# Mutating a nanobody against a DUF4258 protein

The target was a DUF4258 domain-containing protein from the Parcubacteria group.

Target sequence: MIIFTNHALKRMRERKVSRAQVLETIKNPEIEIVEDGNIKLARRGFAGKSLEVAIENGGNKTIVITLYWL

Starting nanobody, numbered sequentially rather than by an antibody scheme: QVQLVESGGGSVQPGESLRLSCQASGRGFRIIEMAWYRQAPGKQRELVARIMITGHTEYGDSAWGRFTISRDNTRNTVYLQMTSLNVEDTAVYYCNGDALKRGLYSEDYNYWGRGTQVTVSS

Predicted structure:
């Protein structure tokens, strides 16, 4: 189950990131980086830009913390 | 609840530098973004800089490459280093933070500090 924080939803609007782009990045990342504290960074290219999505896994849940174009 | 306390404001002359600090405190929350906003008299509050939990930063137009946001996670503190200050930078500078309640992933909250005055005058 994928949950978006209110912060993530707000940044998606500001940065013009679609739900489909976030889900594709999580499901088919080109690069993954494991951070401390259960945070994972997933990266994927879209039309010459790279999207980075910060997620946290908790049991059967995946939490979208934030995202931005690199 | 999260408390945000700014410090480091003051009066300086054009061309001088200041470093603002914002210390976050509170139990049961994780800070996912910290930001600086400013409001000059008669103007709307505007974004100066943001730093995400990942370390990624964004700057508003007012920073113009003169300001740097950074953080020290060991002290739960975010900094705004301001250089080459001019009269147009005179404003109240506010710390803002988005915090996620631990254990409740769909509940995140936004908090404001009380602000710190920066005055640039000759």
């Amino acid at each position: 189950m994928i949950i978006f924080t209110n912060h993530a939803l707000k940044r998606m609007r500001e940065r013009k990131v679609s739900r489909a782009q976030v889900l594709e990045t999580i499901k088919n990342p080109e690069i993954e980086i494991v951070e401390d504290g259960n945070i994972k960074l997933a990266r994927r290219g879209f039309a010459g830009k790279s999207l980075e999505v910060a997620i946290e896994n908790g049991g059967n849940k995946t939490i979208v913390i934030t995202l931005y174009w690199l | 609840q999260v408390q945000l306390v700014e410090s480091g404001g003051g009066s300086v002359q054009p061309g001088e530098s200041l470093r603002l600090s914002c210390q976050a405190s509170g139990r049961g929350f994780r800070i996912i973004e910290m930001a600086w906003y400013r409001q000059a008299p008669g103007k709307q509050r505007e974004l100066v800089a943001r730093i995400m939990i990942t370390g990624h930063t964004e700057y508003g137009d007012s920073a113009w490459g003169r300001f740097t946001i950074s953080r020290d996670n060991t002290r739960n503190t975010v900094y705004l280093q301001m250089t080459s200050l001019n009269v147009e930078d005179t404003a109240v500078y506010y710390c803002n933070g988005d915090a996620l309640k631990r254990g409740l992933y769909s509940e995140d909250y936004n908090y404001w500090g009380r602000g710190t005055q920066v005055t640039v005058s000759s």

Every structure and binding outcome here came from computer prediction, not measurement.

## Trial 1: M52L+T54A

In the nanobody's CDR2, M52 rested against target Y68, while T54 hydrogen-bonded to that tyrosine and touched target L41. The double mutant was predicted to bind far more weakly and was discarded.

L52 still met Y68 and the new alanine still met L41, but alanine has no hydroxyl, so the hydrogen bond vanished. Nanobody R50 and D108 also lost polar contacts. These losses may have contributed, though neither mutation was tested alone.

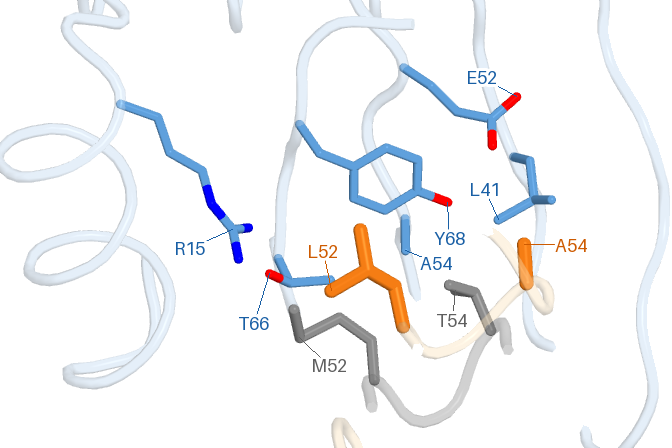
T54A and M52L near target L41, T66 and Y68, with old side chains gray, new ones orange and target residues blue. Throughout, dashed lines are the polar contacts of just the one model drawn; the text counts only contacts that most of the models share.

## Trial 2: M52A+L104N+E107T

Nanobody M52 lay against target Y68, whereas L104 and E107 in CDR3 had no lasting contact with the target. This variant was predicted to bind better and became the best design so far.

A52 only grazed target T66, N104 and T107 stayed clear, and nanobody L100 gained contact with target T5. Methionine's packing against Y68 thus seemed dispensable, but the contacts did not reveal which mutation helped.

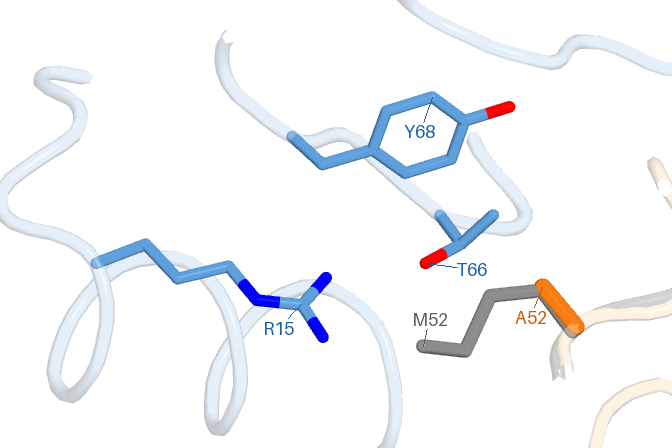
M52A beside target R15, T66 and Y68.

## Trial 3: E33D+R50W+D108T

Nanobody E33, in CDR1, touched target H7 and formed a salt bridge with R11. R50, in CDR2, paired with target E14 despite the like charges of R11 and R15 nearby. D108, in CDR3, hydrogen-bonded to the backbone of target N6 and H7. Replacing all three was predicted to be severely damaging, and the variant was dropped.

D33 hydrogen-bonded to target H7 and T66, W50 lay against R15 and Y68, and T108 bonded to N6 and H7. However, the shorter aspartate no longer paired with R11, and tryptophan could not pair with E14. The new contacts probably failed to repay two lost salt bridges.

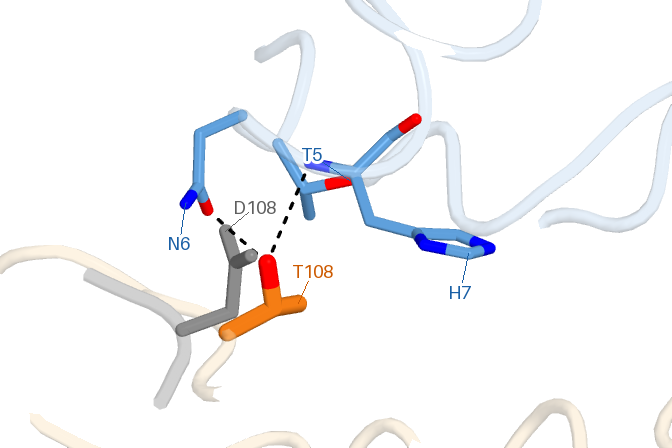
D108T next to target T5, N6 and H7.

## Trial 4: I32V+H56F+D108W

Nanobody I32, in CDR1, touched target H7 and I65, H56 in CDR2 leaned on Y68, and D108 bonded to the N6 and H7 backbone. The result was expected to be a weaker binder and was not kept.

V32 and F56 retained their predecessors' partners, while W108 touched N6 without hydrogen-bonding. A bulky ring may have suited this polar spot at the start of a target helix poorly, although the other mutations could have shared the blame.

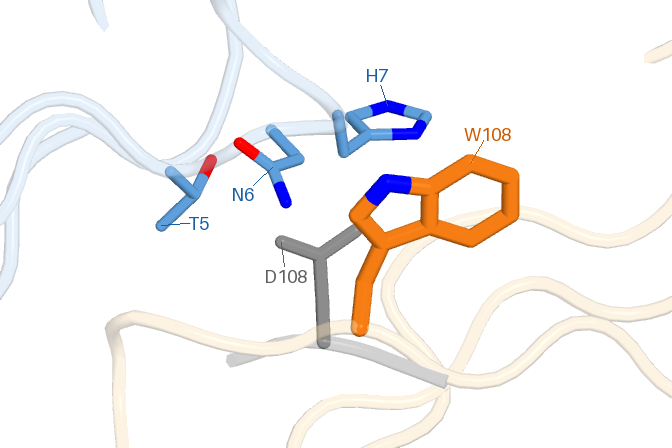
D108W alongside target T5, N6 and H7.

## Trial 5: K101P+S106T

Neither K101 nor S106, both in the nanobody's CDR3, touched the target consistently. Together, the mutations were predicted to stabilize the complex, making this the best design so far.

T106 settled against target I3 and formed hydrogen bonds from its backbone to N6. P101 made no lasting contact, but proline restricts backbone motion and may have steadied the loop. Either mutation could have supplied the gain.

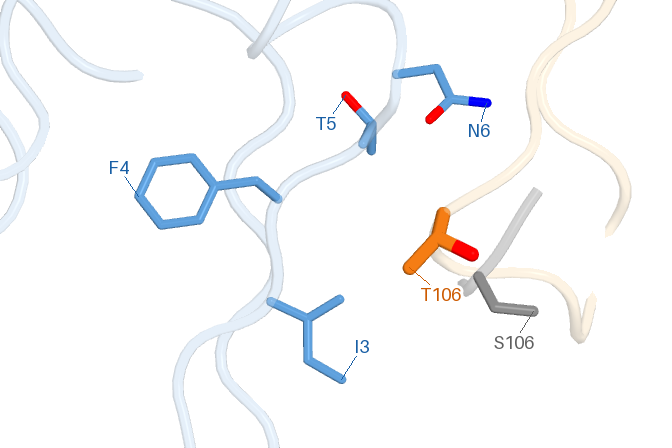
S106T near target I3, F4, T5 and N6.

## Trial 6: D108S

Nanobody D108 sat against target N6 and H7 and hydrogen-bonded to their backbone. Serine was predicted to be tolerated, with essentially no change in binding, so the best design so far kept its aspartate.

S108 gave up those bonds but made others to N6, through both its side chain and its backbone. A small polar residue could apparently do this job without a negative charge.

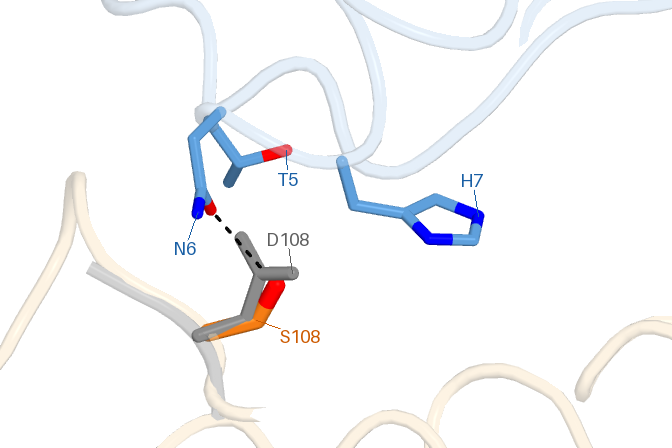
D108S with target T5, N6 and H7.

## Trial 7: I53F

In CDR2, nanobody I53 touched only target I39. With phenylalanine there, the nanobody was predicted to bind more tightly, and it took over as the best design so far.

F53 kept the I39 contact and also reached target A54 and I65. These strand residues form a hydrophobic patch, which the larger ring probably covered more fully. Because it was made alone, this mutation could take the credit.

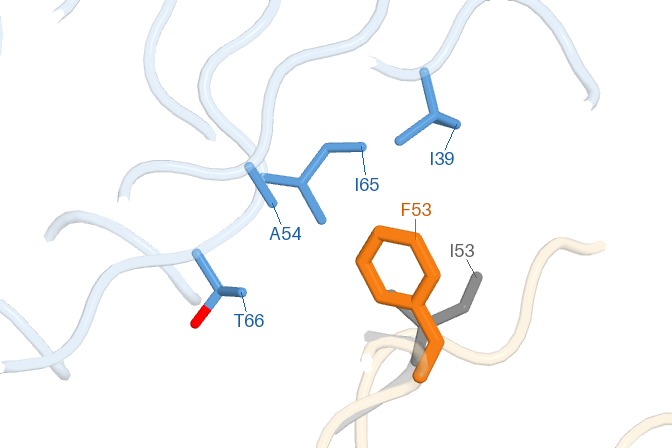
I53F among target I39, A54, I65 and T66.

## Trial 8: R30N+R50W

Nanobody R30, in CDR1, lay against target I39 and formed a salt bridge with E56, while R50 formed one with target E14. The variant was predicted to bind worse and was set aside.

N30 lost touch with the target, and W50 again met R15 and Y68. Target R15 also switched its salt bridge from nanobody E58 to E33. Removing both arginines from their acidic partners probably cost more than the tryptophan's packing returned.

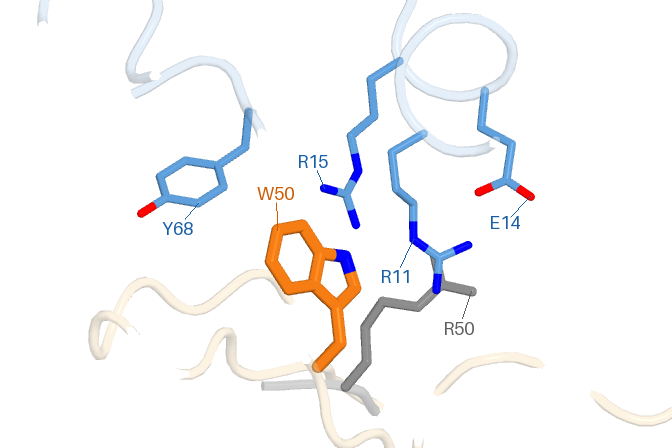
R50W beside target R11, E14, R15 and Y68.

## Trial 9: I32H+Y105W

Nanobody I32 contacted target H7 and I65, and Y105 in CDR3 merely brushed I63. This pair was predicted to destabilize the complex and was not carried forward.

H32 kept the same neighbors, and W105 spread across target I3, G58, K61 and I63, while nanobody L100 left target T5. A polar histidine may have matched I65 less well than isoleucine did. Whatever the cause, broader contact did not bring tighter predicted binding.

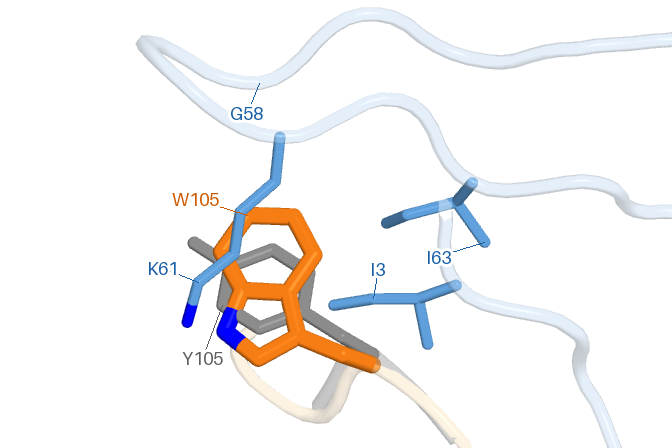
Y105W near target I3, G58, K61 and I63.

## Trial 10: E33W

Nanobody E33 rested on target H7 and paired with R11. The tryptophan variant was expected to be a much weaker binder and was rejected.

The prediction could not place it reliably on the target, so its contacts were unknown. Tryptophan removed the charge that complemented R11 and added considerable bulk, either of which could have disrupted the interface.

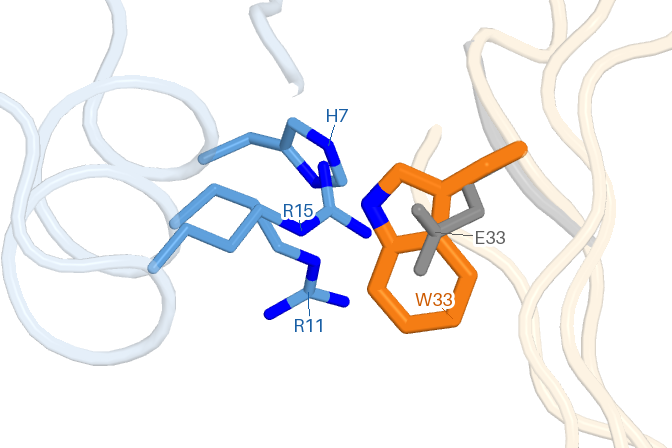
E33W, laid onto the earlier design's pose, beside target H7, R11 and R15.

## Trial 11: I32W+D98E

Nanobody I32 touched target H7 and I65, and D98 in CDR3 hydrogen-bonded to H7. These mutations were predicted to be highly damaging, leaving the best design so far unchanged.

E98 kept the hydrogen bond and added salt bridges with target K10 and R11. W32 touched target I39 and I65 but not H7, and nanobody T106 and D108 each lost a contact. The two larger side chains may have nudged the loops out of place, outweighing the new charge pairs.

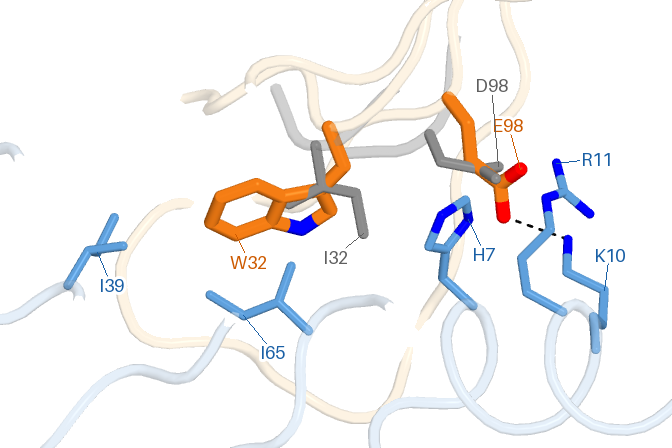
D98E and I32W with target H7, K10, R11, I39 and I65.

## Trial 12: D98N

Nanobody D98 hydrogen-bonded to target H7. Its neutral counterpart, asparagine, was predicted to bind about equally well and was not adopted.

N98 touched H7 without the hydrogen bond, and nanobody T106 and D108 lost contacts with target I3 and N6, respectively. Neither the charge nor the bond at position 98 seemed essential when the side chain stayed about the same size.

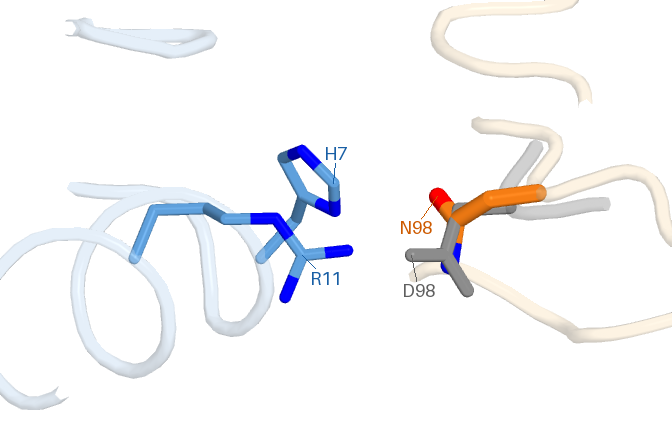
D98N next to target H7 and R11.

## Trial 13: T54S+L100F

Nanobody T54 hydrogen-bonded to target Y68, and L100 in CDR3 lay against T5. The double mutant was predicted to bind more weakly and went no further.

S54 preserved the bond and touched target L41. F100 moved from T5 to I65, and nanobody T106 and D108 lost some packing. The cost may have come from rearranging CDR3 or from losing threonine's methyl group; the trial could not separate the two.

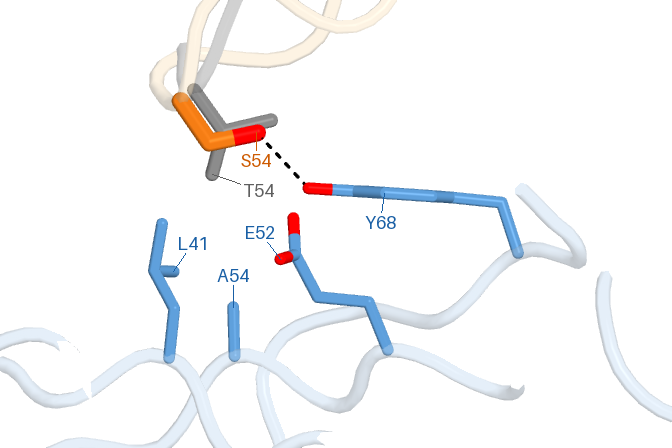
T54S near target L41, E52, A54 and Y68.

## Trial 14: T54N+D108S

Nanobody T54 bonded to target Y68, and D108 to the backbone of N6 and H7. The combination was predicted to destabilize the complex greatly, so it was abandoned.

N54 still bonded to Y68, and S108 bonded to N6 as in trial 6. Since D108S had been tolerated in an earlier design, T54N was the likelier cause. The contacts did not show why, but an amide may have fitted this site less well than threonine.

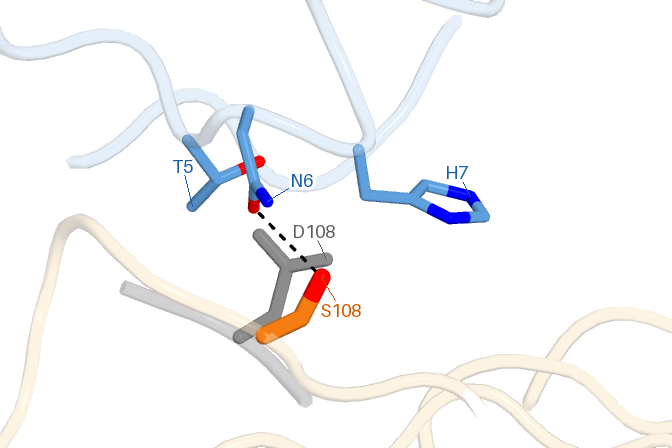
D108S beside target T5, N6 and H7.

## Trial 15: T106S

Nanobody T106 touched target I3, and this mutation restored the original serine. Predicted binding was about the same, and the threonine stayed.

S106 had no lasting target contact, so the packing against I3 appeared to matter little. This suggested that K101P had provided much of the gain in trial 5, although the proline was never tested alone.

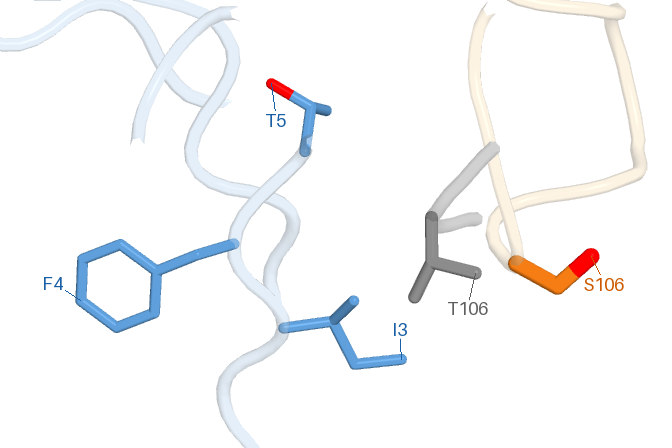
T106S alongside target I3, F4 and T5.

## Trial 16: T54N+D98R

Nanobody T54 and D98 hydrogen-bonded to target Y68 and H7, respectively. This variant was predicted to bind far worse and was discarded.

Both new residues kept those bonds, but R98 brought a positive charge close to target K10, and nanobody T106 and D108 lost contacts. Repulsion was plausible, yet T54N had already accompanied a large predicted loss, so the arginine's share was uncertain.

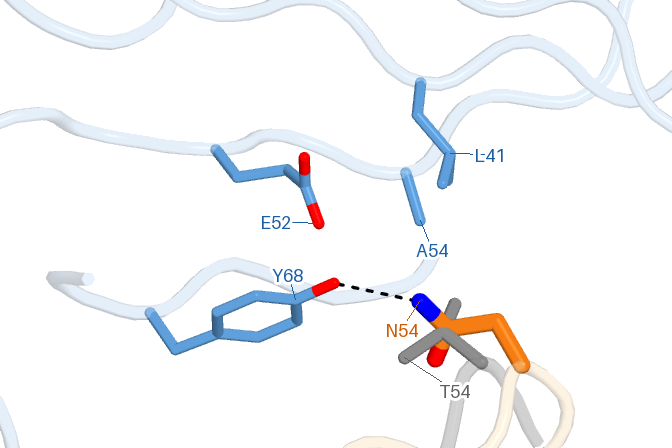
T54N with target L41, E52, A54 and Y68.

## The best design

The best design overall came from trial 7 and carried M52A+I53F+K101P+L104N+S106T+E107T. It was predicted to bind far better than the starting nanobody, with a confidently modelled interface.

Final sequence: QVQLVESGGGSVQPGESLRLSCQASGRGFRIIEMAWYRQAPGKQRELVARIAFTGHTEYGDSAWGRFTISRDNTRNTVYLQMTSLNVEDTAVYYCNGDALPRGNYTTDYNYWGRGTQVTVSS

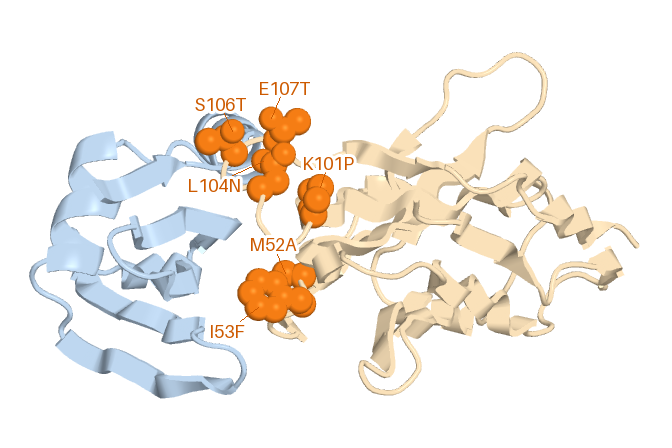
The whole final complex, with the target pale blue, the nanobody pale orange and side chains that differ from the start as orange spheres.

## What this target wants from a binder

The predictions favored hydrophobic cover on the target's strands and complementary charges around it. The clearest gain was an aromatic residue at nanobody position 53, against target I39, A54 and I65. Nearby, the preferred design kept aliphatic I32 against target H7 and I65, and H56 and T54 against Y68. Every variant replacing T54 fared worse, even with its hydrogen bond intact, though each carried a second mutation.

Among the charges, nanobody E33 facing target R11 had the most direct support. The favored design also paired nanobody R30, R50 and E58 with target E56, E14 and R15, respectively. Near target N6 and H7, compact polar residues at nanobody positions 98 and 108 sufficed, and either charge could be removed on its own. Alanine at 52 and proline at 101 accompanied gains without being isolated.

The predictions argued against tryptophan at nanobody position 33 and, less directly, against asparagine at 54, bulkier residues at 32, 98 and 108, and giving up salt bridges for extra packing.